Target, a mycobacterial deazaflavin-dependent oxidoreductase of the nitroreductase family: MAGSKYWYTALLRHTGRRSGKSYATPLMAMRVRDGFLIALPYGTNVDWLRNVQVAGRASLQLRGQTYEVADPVIVDPATALPQLSATMRNAIRWLGVKNYLKLRRASTAITSAPGFPFDSA

Starting binder, a nanobody: QVQLVESGGGLVQAGGSLRLSCAASGSISSILSMGWYRQAPGKQRELVATITSNGFIFYADSVKGRFTISRDNAKNTVYLQMNSLKPEDTAVYYCRHLIRYSDDVNDYWGQGTQVTVSS

A model of the two together, with the target as the first chain:
């Protein structure tokens, strides 16, 4: 299928908003200029998405590379991605999902306040 | 470098109200998220409320309907209005800001403010 070559299975690591524990969720991701587009085929009311929105950041593994990602924004395809090629827009249209999560790449080291680590699990 | 200063904690009787404030100062370029976490003795830190730069608001189930998070972006300040307080709300409350500077994204945490709710 022509559109499927831009979508990869990725592993998103996120912090549970209630437990503080780290979880990993497999999902479909596409690389874009400044980050990643993640399909939301089950809508926006899912626990992993809530965790990412609350934390504002996550870790994404795609094609053997690990990326720190931040600034989650729920987008529809028509309004959020002006720099996508026509082929990439067709790949989005082919998938037919109504909502996507945009995540920006970050190069950040995680900094915790003394005596209060953020991601202890 | 960024410093967060919480205020507004204290001792209150059950059913009472408190308002927490957390002001950020220092080198601030973009605040992605502001929020409140709490930790009771012997328990893990838990989320209380978060407000993001794009306007999403999240509350822990235990505080929905009683607590309200808000922000003043001009002052880089987040607030937590806590109404109908219960003894179970007793904890140290920490503010959190997630701040982007260029490509770097870092968490900043306040020193904490004690909230004690008596029966």
């Amino acid at each position: 299928m022509a559109g499927s070559k831009y979508w990869y299975t990725a592993l998103l690591r996120h912090t549970g908003r209630r437990s503080g524990k780290s979880y990993a969720t497999p999902l479909m991701a596409m690389r874009v200029r400044d980050g990643f587009l993640i399909a939301l085929p089950y809508g926006t009311n899912v626990d992993w998405l809530r965790n990412v929105q609350v934390a504002g950041r996550a870790s994404l593994q795609l094609r053997g590379q690990t990326y720190e990602v931040a600034d989650p924004v729920i987008v529809d395809p028509a309004t959020a991605l002006p720099q996508l090629s026509a082929t990439m827009r067709n790949a989005i249209r082919w998938l037919g999902v109504k909502n996507y999560l945009k995540l920006r790449r970050a190069s950040t080291a995680i900094t915790s306040a003394p005596g209060f680590p953020f991601d202890s699990a | 470098q960024v410093q967060l200063v919480e205020s507004g904690g204290g001792l209150v009787q059950a059913g009472g109200s408190l308002r927490l404030s957390c002001a950020a100062s220092g080198s601030i370029s973009s605040i992605l998220s502001m929020g409140w976490y709490r930790q009771a003795p012997g328990k893990q830190r838990e989320l209380v409320a978060t407000i993001t730069s794009n306007g999403f608001i999240f509350y822990a189930d235990s505080v929905k309907g009683r607590f309200t998070i808000s922000r003043d972006n001009a002052k880089n300040t987040v607030y937590l209005q806590m109404n109908s307080l219960k003894p179970e709300d007793t904890a140290v409350y920490y503010c959190r800001h997630l701040i982007r500077y260029s490509d770097d994204v870092n968490d900043y945490w306040g020193q904490g403010t004690q909230v004690t709710v008596s029966s």

The site on the target includes a helix bearing Gln53, Val54 and Ala55, the adjoining Gly56, strand residues Arg57, Ala70, Arg104 and Arg105, and loop residues Arg18, Asp71, Ser107 and Phe116 to Phe118. Numbering runs sequentially along each chain rather than following an antibody scheme.

All structures, and all verdicts on whether binding rises, falls or holds, come from computation rather than measurement. Each variant is built from and compared with the template, the best design so far.

## Variant 1

Problem: What does F56W/R100Y, in CDR2 and CDR3, do to binding?

Solution: It is predicted to bind far worse. The binder's Phe56 only grazes target Gln53, while its Arg100 sits near the like-charged target Arg104. Removing that repulsion might seem helpful, but the variant has no reliable modelled pose, and neither substitution can be blamed individually.

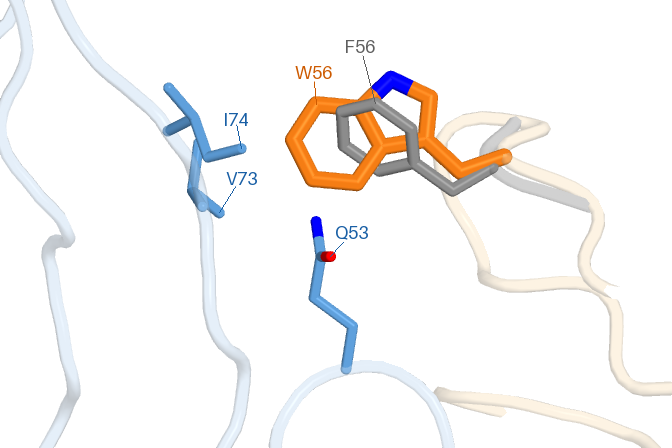
F56W laid onto the template's pose near target Gln53, Val73 and Ile74, with the old side chain gray, the new one orange and target residues blue. Only one of the repeated predictions is pictured each time, with dashes for its possible hydrogen bonds; the text goes by what most predictions agree on, which may be fewer bonds.

## Variant 2

Problem: How does R96K/D103S, both in CDR3, fare?

Solution: The pair is expected to hurt. The binder's Arg96 hydrogen-bonds to the backbone of target Val54 and Ala55, and its Asp103 pairs backbone to backbone with target Ser107. The variant cannot be placed with confidence. Lysine may fail to reproduce arginine's spread of hydrogen-bond donors, though serine could also contribute.

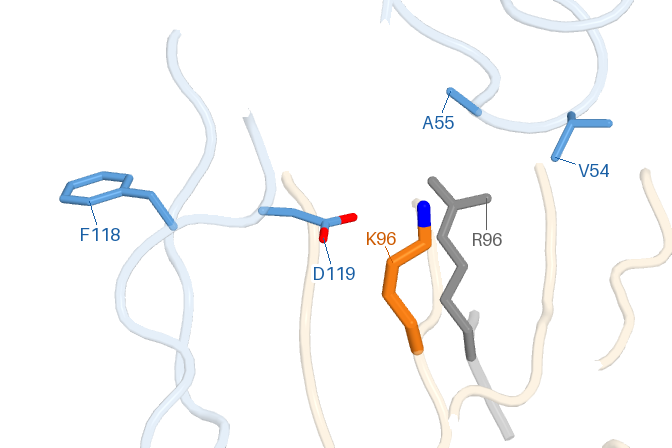
R96K with target Val54, Ala55, Phe118 and Asp119.

## Variant 3

Problem: What happens with D103N alone?

Solution: It is predicted to be tolerated, with binding about unchanged, and the template stays. The backbone pairing with target Ser107 survives. Asn103 adds a backbone hydrogen bond to that serine, and binder Asn106 gains one to the backbone of target Ala109, without evident benefit. The charge at 103 appears dispensable.

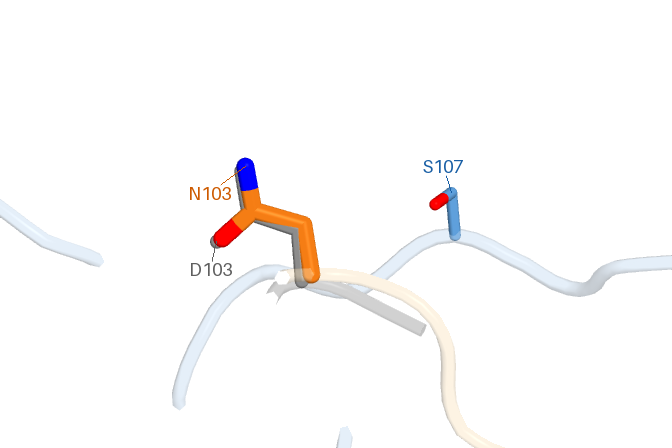
D103N beside target Ser107.

## Variant 4

Problem: What follows from N54D/N106Y, in CDR2 and CDR3?

Solution: Predicted binding is about the same, so the template is retained. In a different pose, binder position 54 trades a hydrogen bond to the backbone of target Pro72 for a salt bridge with target Arg89. Position 106 loses its hydrogen bond to target Thr111, and the tyrosine finds no steady partner. Gains and losses may cancel.

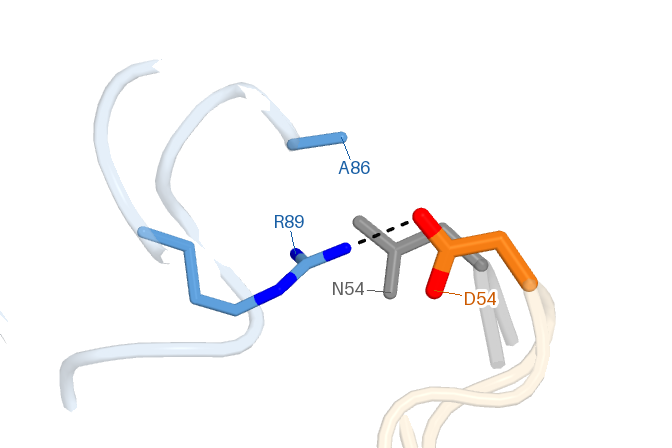
N54D near target Ala86 and Arg89, with the old binder laid onto the new pose.

## Variant 5

Problem: How does D107N, in CDR3, affect binding?

Solution: It is predicted to be severely damaging. The binder's Asp107 forms a salt bridge with target Arg57, and the variant has no dependable pose. Asparagine keeps nearly the same shape but loses the charge, suggesting that the charge is what matters.

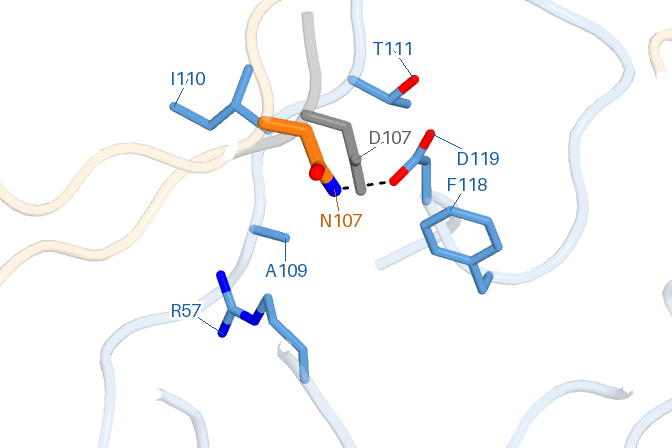
D107N with target Arg57, Ala109 to Thr111, Phe118 and Asp119.

## Variant 6

Problem: What is the effect of R100N?

Solution: It is predicted to diminish binding sharply. Asparagine removes the binder's positive charge near target Arg104, yet no convincing complex emerges. That contact does not explain the loss; perhaps a short side chain leaves too much space unfilled.

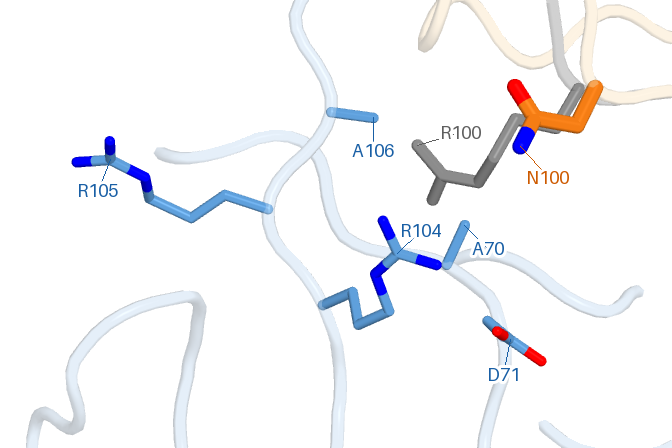
R100N laid onto the template's pose near target Ala70, Asp71 and Arg104 to Ala106.

## Variant 7

Problem: How does the CDR3 pair D103M/D104N compare?

Solution: It is predicted to bind better and becomes the template. The binder's Met103 keeps the backbone pairing with target Ser107 and now lies against target Arg105, whose long aliphatic stem suits a flexible, nonpolar neighbor. Position 104 goes from a hydrogen bond with target Ser107 to slight contact. The added packing may explain the gain, but neither substitution is tested alone.

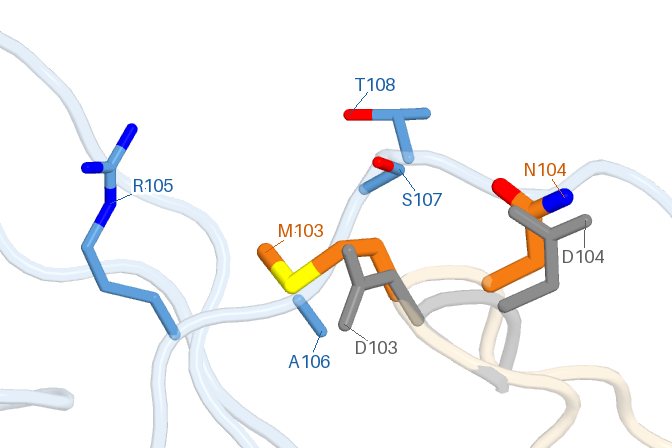
D103M/D104N beside target Arg105 to Thr108.

## Variant 8

Problem: What does S33N, in CDR1, do?

Solution: It is expected to help and is carried forward. The binder's Ser33 hardly reaches target Val54, whereas Asn33 hydrogen-bonds to the backbone of target Gln53 and Val54. The longer amide probably reaches carbonyls exposed at the helix end, outweighing the lost bond between binder Asn54 and target Pro72.

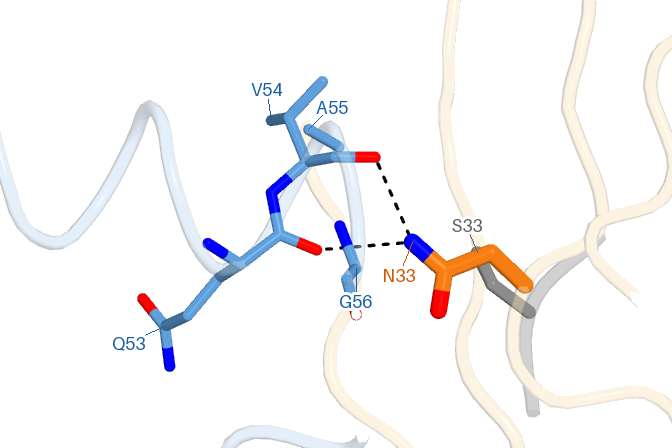
S33N with target Gln53 to Gly56.

## Variant 9

Problem: How does L32F, the neighboring CDR1 position, fare?

Solution: It is predicted to bind much worse. The binder's Leu32 rests against target Asp71, and with phenylalanine no trustworthy pose is found. The larger, rigid ring may not fit there.

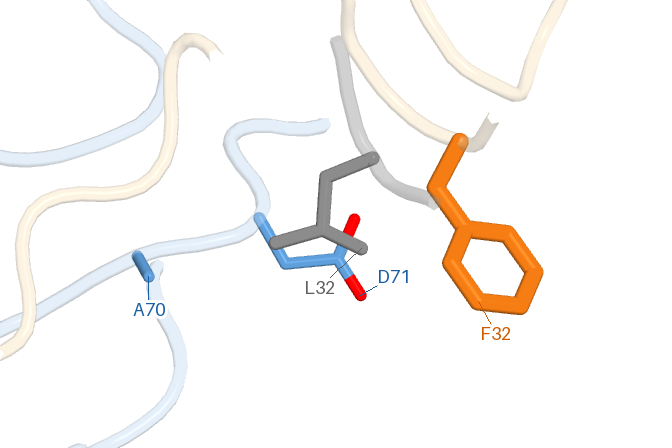
L32F laid onto the template's pose near target Ala70 and Asp71.

## Variant 10

Problem: What comes of R100T/N104D?

Solution: The pair is expected to hurt badly. In the current template, binder Arg100 forms a salt bridge with target Asp71, and binder Asn104 hydrogen-bonds to target Ser107. The variant's placement is uncertain. Threonine is short, like the asparagine tried at 100, but restoring aspartate at 104 may share the blame.

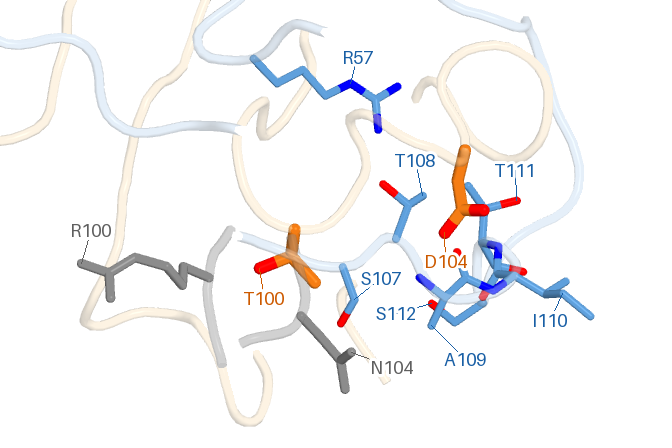
R100T/N104D laid onto the template's pose near target Arg57 and Ser107 to Ser112.

## Variant 11

Problem: What does D107Y do?

Solution: It is predicted to diminish binding. The salt bridge with target Arg57 disappears. Tyr107 instead leans on target Arg57 and Asp119 and hydrogen-bonds to the backbone of target Ala55, while binder Arg96 loses its hold on that alanine. Binder Phe58 gains contact with target Arg18. These new contacts apparently cannot repay the losses, and both neutral replacements at 107 point to the value of the charge.

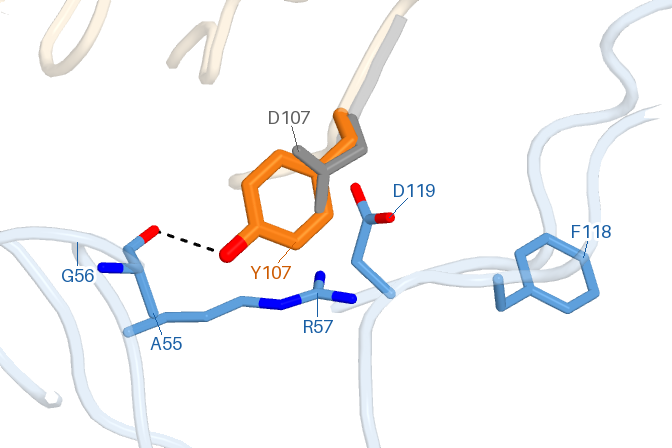
D107Y with target Ala55 to Arg57, Phe118 and Asp119.

## Variant 12

Problem: How does T50M/L98F, in CDR2 and CDR3, affect binding?

Solution: It is predicted to be highly damaging. The binder's Thr50 contacts target Val54, and its Leu98 lies over target Gly56. Both replacements are larger, and no reliable pose results. Crowding at either position is plausible.

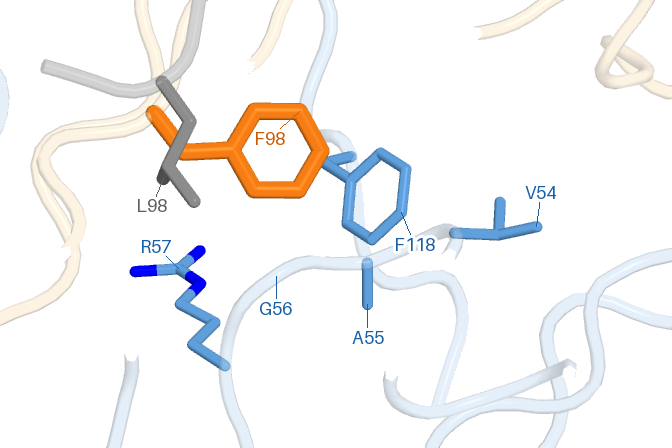
L98F laid onto the template's pose near target Val54 to Arg57 and Phe118.

## Variant 13

Problem: What happens with N33W/L98S?

Solution: Predicted binding falls steeply. Tryptophan replaces the binder amide that bonds to the backbone of target Gln53 and Val54, while serine removes most of the nonpolar cover over target Gly56. The complex cannot be modelled with confidence, and either change could be responsible.

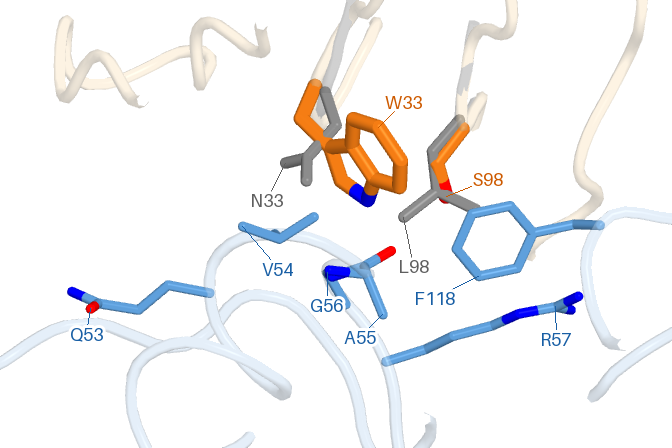
N33W/L98S laid onto the template's pose near target Gln53 to Arg57 and Phe118.

## Variant 14

Problem: How does N54F/R100F compare?

Solution: It is predicted to bind far worse. The binder's Asn54 only brushes target Pro72 and Val73, and phenylalanine at 100 cannot keep arginine's salt bridge with target Asp71. With two changes and no dependable pose, the cause remains unresolved.

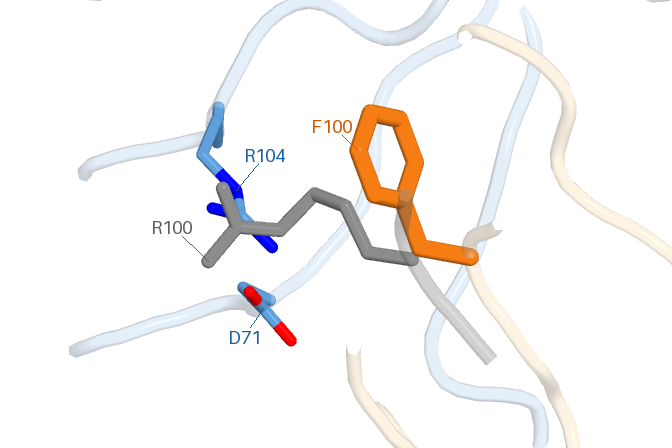
R100F with target Asp71 and Arg104.

## Variant 15

Problem: What is the effect of F58I/R100W, in CDR2 and CDR3?

Solution: It is predicted to boost binding and becomes the template. The binder's Trp100 gives up the salt bridge with target Asp71, escapes the repulsion from target Arg104, and nestles against target Ala70, Arg104, Arg105 and Ala106. A broad indole suits these methyl groups and arginine stems. Binder position 58 keeps target Val54 and exchanges target Arg17 for Gln53.

The pose shifts, letting binder Ser53 hydrogen-bond to target Asp71 and binder Asn54 meet target Val73. Binder Val105 loses its contacts with target Ala106 and Ser107, and binder Asn106 its bond to target Ala109. Tryptophan may fill this patch better than the other replacements at 100, but tyrosine and phenylalanine were also tested only in pairs, and Ile58 may share the credit.

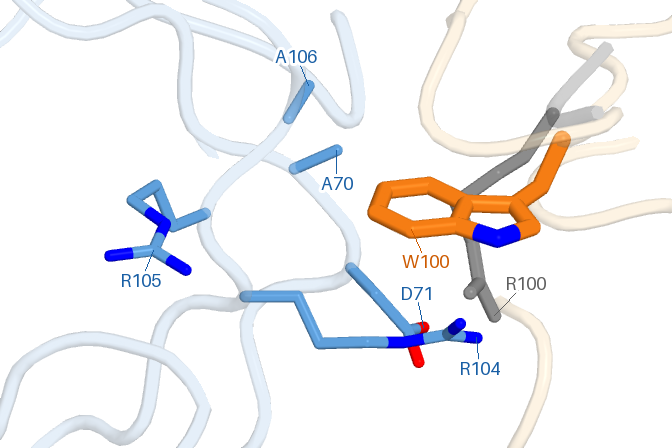
R100W with target Ala70, Asp71 and Arg104 to Ala106.

## Variant 16

Problem: What does R96F do?

Solution: It is predicted to diminish binding greatly. The binder's Arg96 touches target Ala55 and hydrogen-bonds to the backbone there and at Val54. Phenylalanine has no side-chain donors and merely skims target Val54. New contacts from binder Tyr94, Met103 and Asn106 to target Phe116, Ser107 and Ile110, respectively, do not compensate. Together with the lysine variant, this suggests that the helix end favors arginine's guanidinium group.

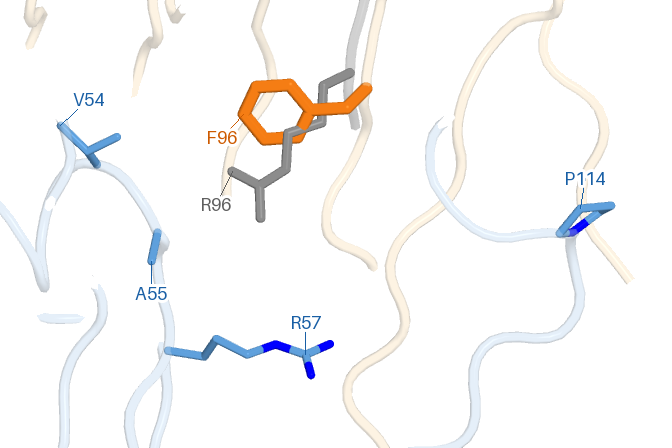
R96F with target Val54, Ala55, Arg57 and Pro114.

## What the target wants

The best design is variant 15, which carries S33N/F58I/R100W/D103M/D104N. It has a confidently modelled interface and is predicted to bind far better than the start.

Its sequence: QVQLVESGGGLVQAGGSLRLSCAASGSISSILNMGWYRQAPGKQRELVATITSNGFIIYADSVKGRFTISRDNAKNTVYLQMNSLKPEDTAVYYCRHLIWYSMNVNDYWGQGTQVTVSS

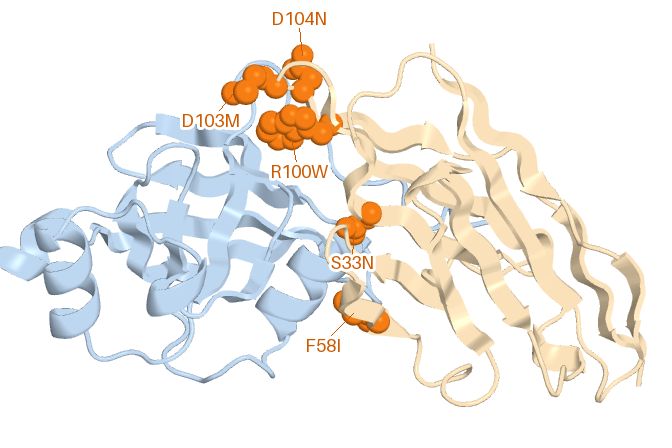
The final complex, with the target pale blue, the binder pale orange and side chains that differ from the start as orange spheres.

The predictions favor hydrogen-bond donors at binder positions 33 and 96, asparagine and arginine respectively, facing the target backbone from Gln53 to Ala55. They also favor aspartate at 107 opposite target Arg57. Each of these preferences is supported by a single substitution.

Around those anchors, they favor closely fitted packing: binder Leu32 at target Asp71, Thr50 and Ile58 at target Val54, and Leu98 over target Gly56. Larger side chains suit the target's Arg104 to Ala106 stretch, where binder Trp100 and Met103 sit, with Met103 also pairing its backbone with target Ser107. The evidence for 50, 58, 98, Trp100 and Met103 comes from paired changes. The binder's framework completes the interface, with Asp61 bridging to target Arg18, Leu47 against target Val54, and Arg45 and Gln39 against target Pro117 and Phe118.

The predictions argue against neutralizing binder position 107, replacing Arg96, putting phenylalanine at 32, or shortening 100 to a small polar residue. Extra contacts do not appear to make up for a lost polar anchor.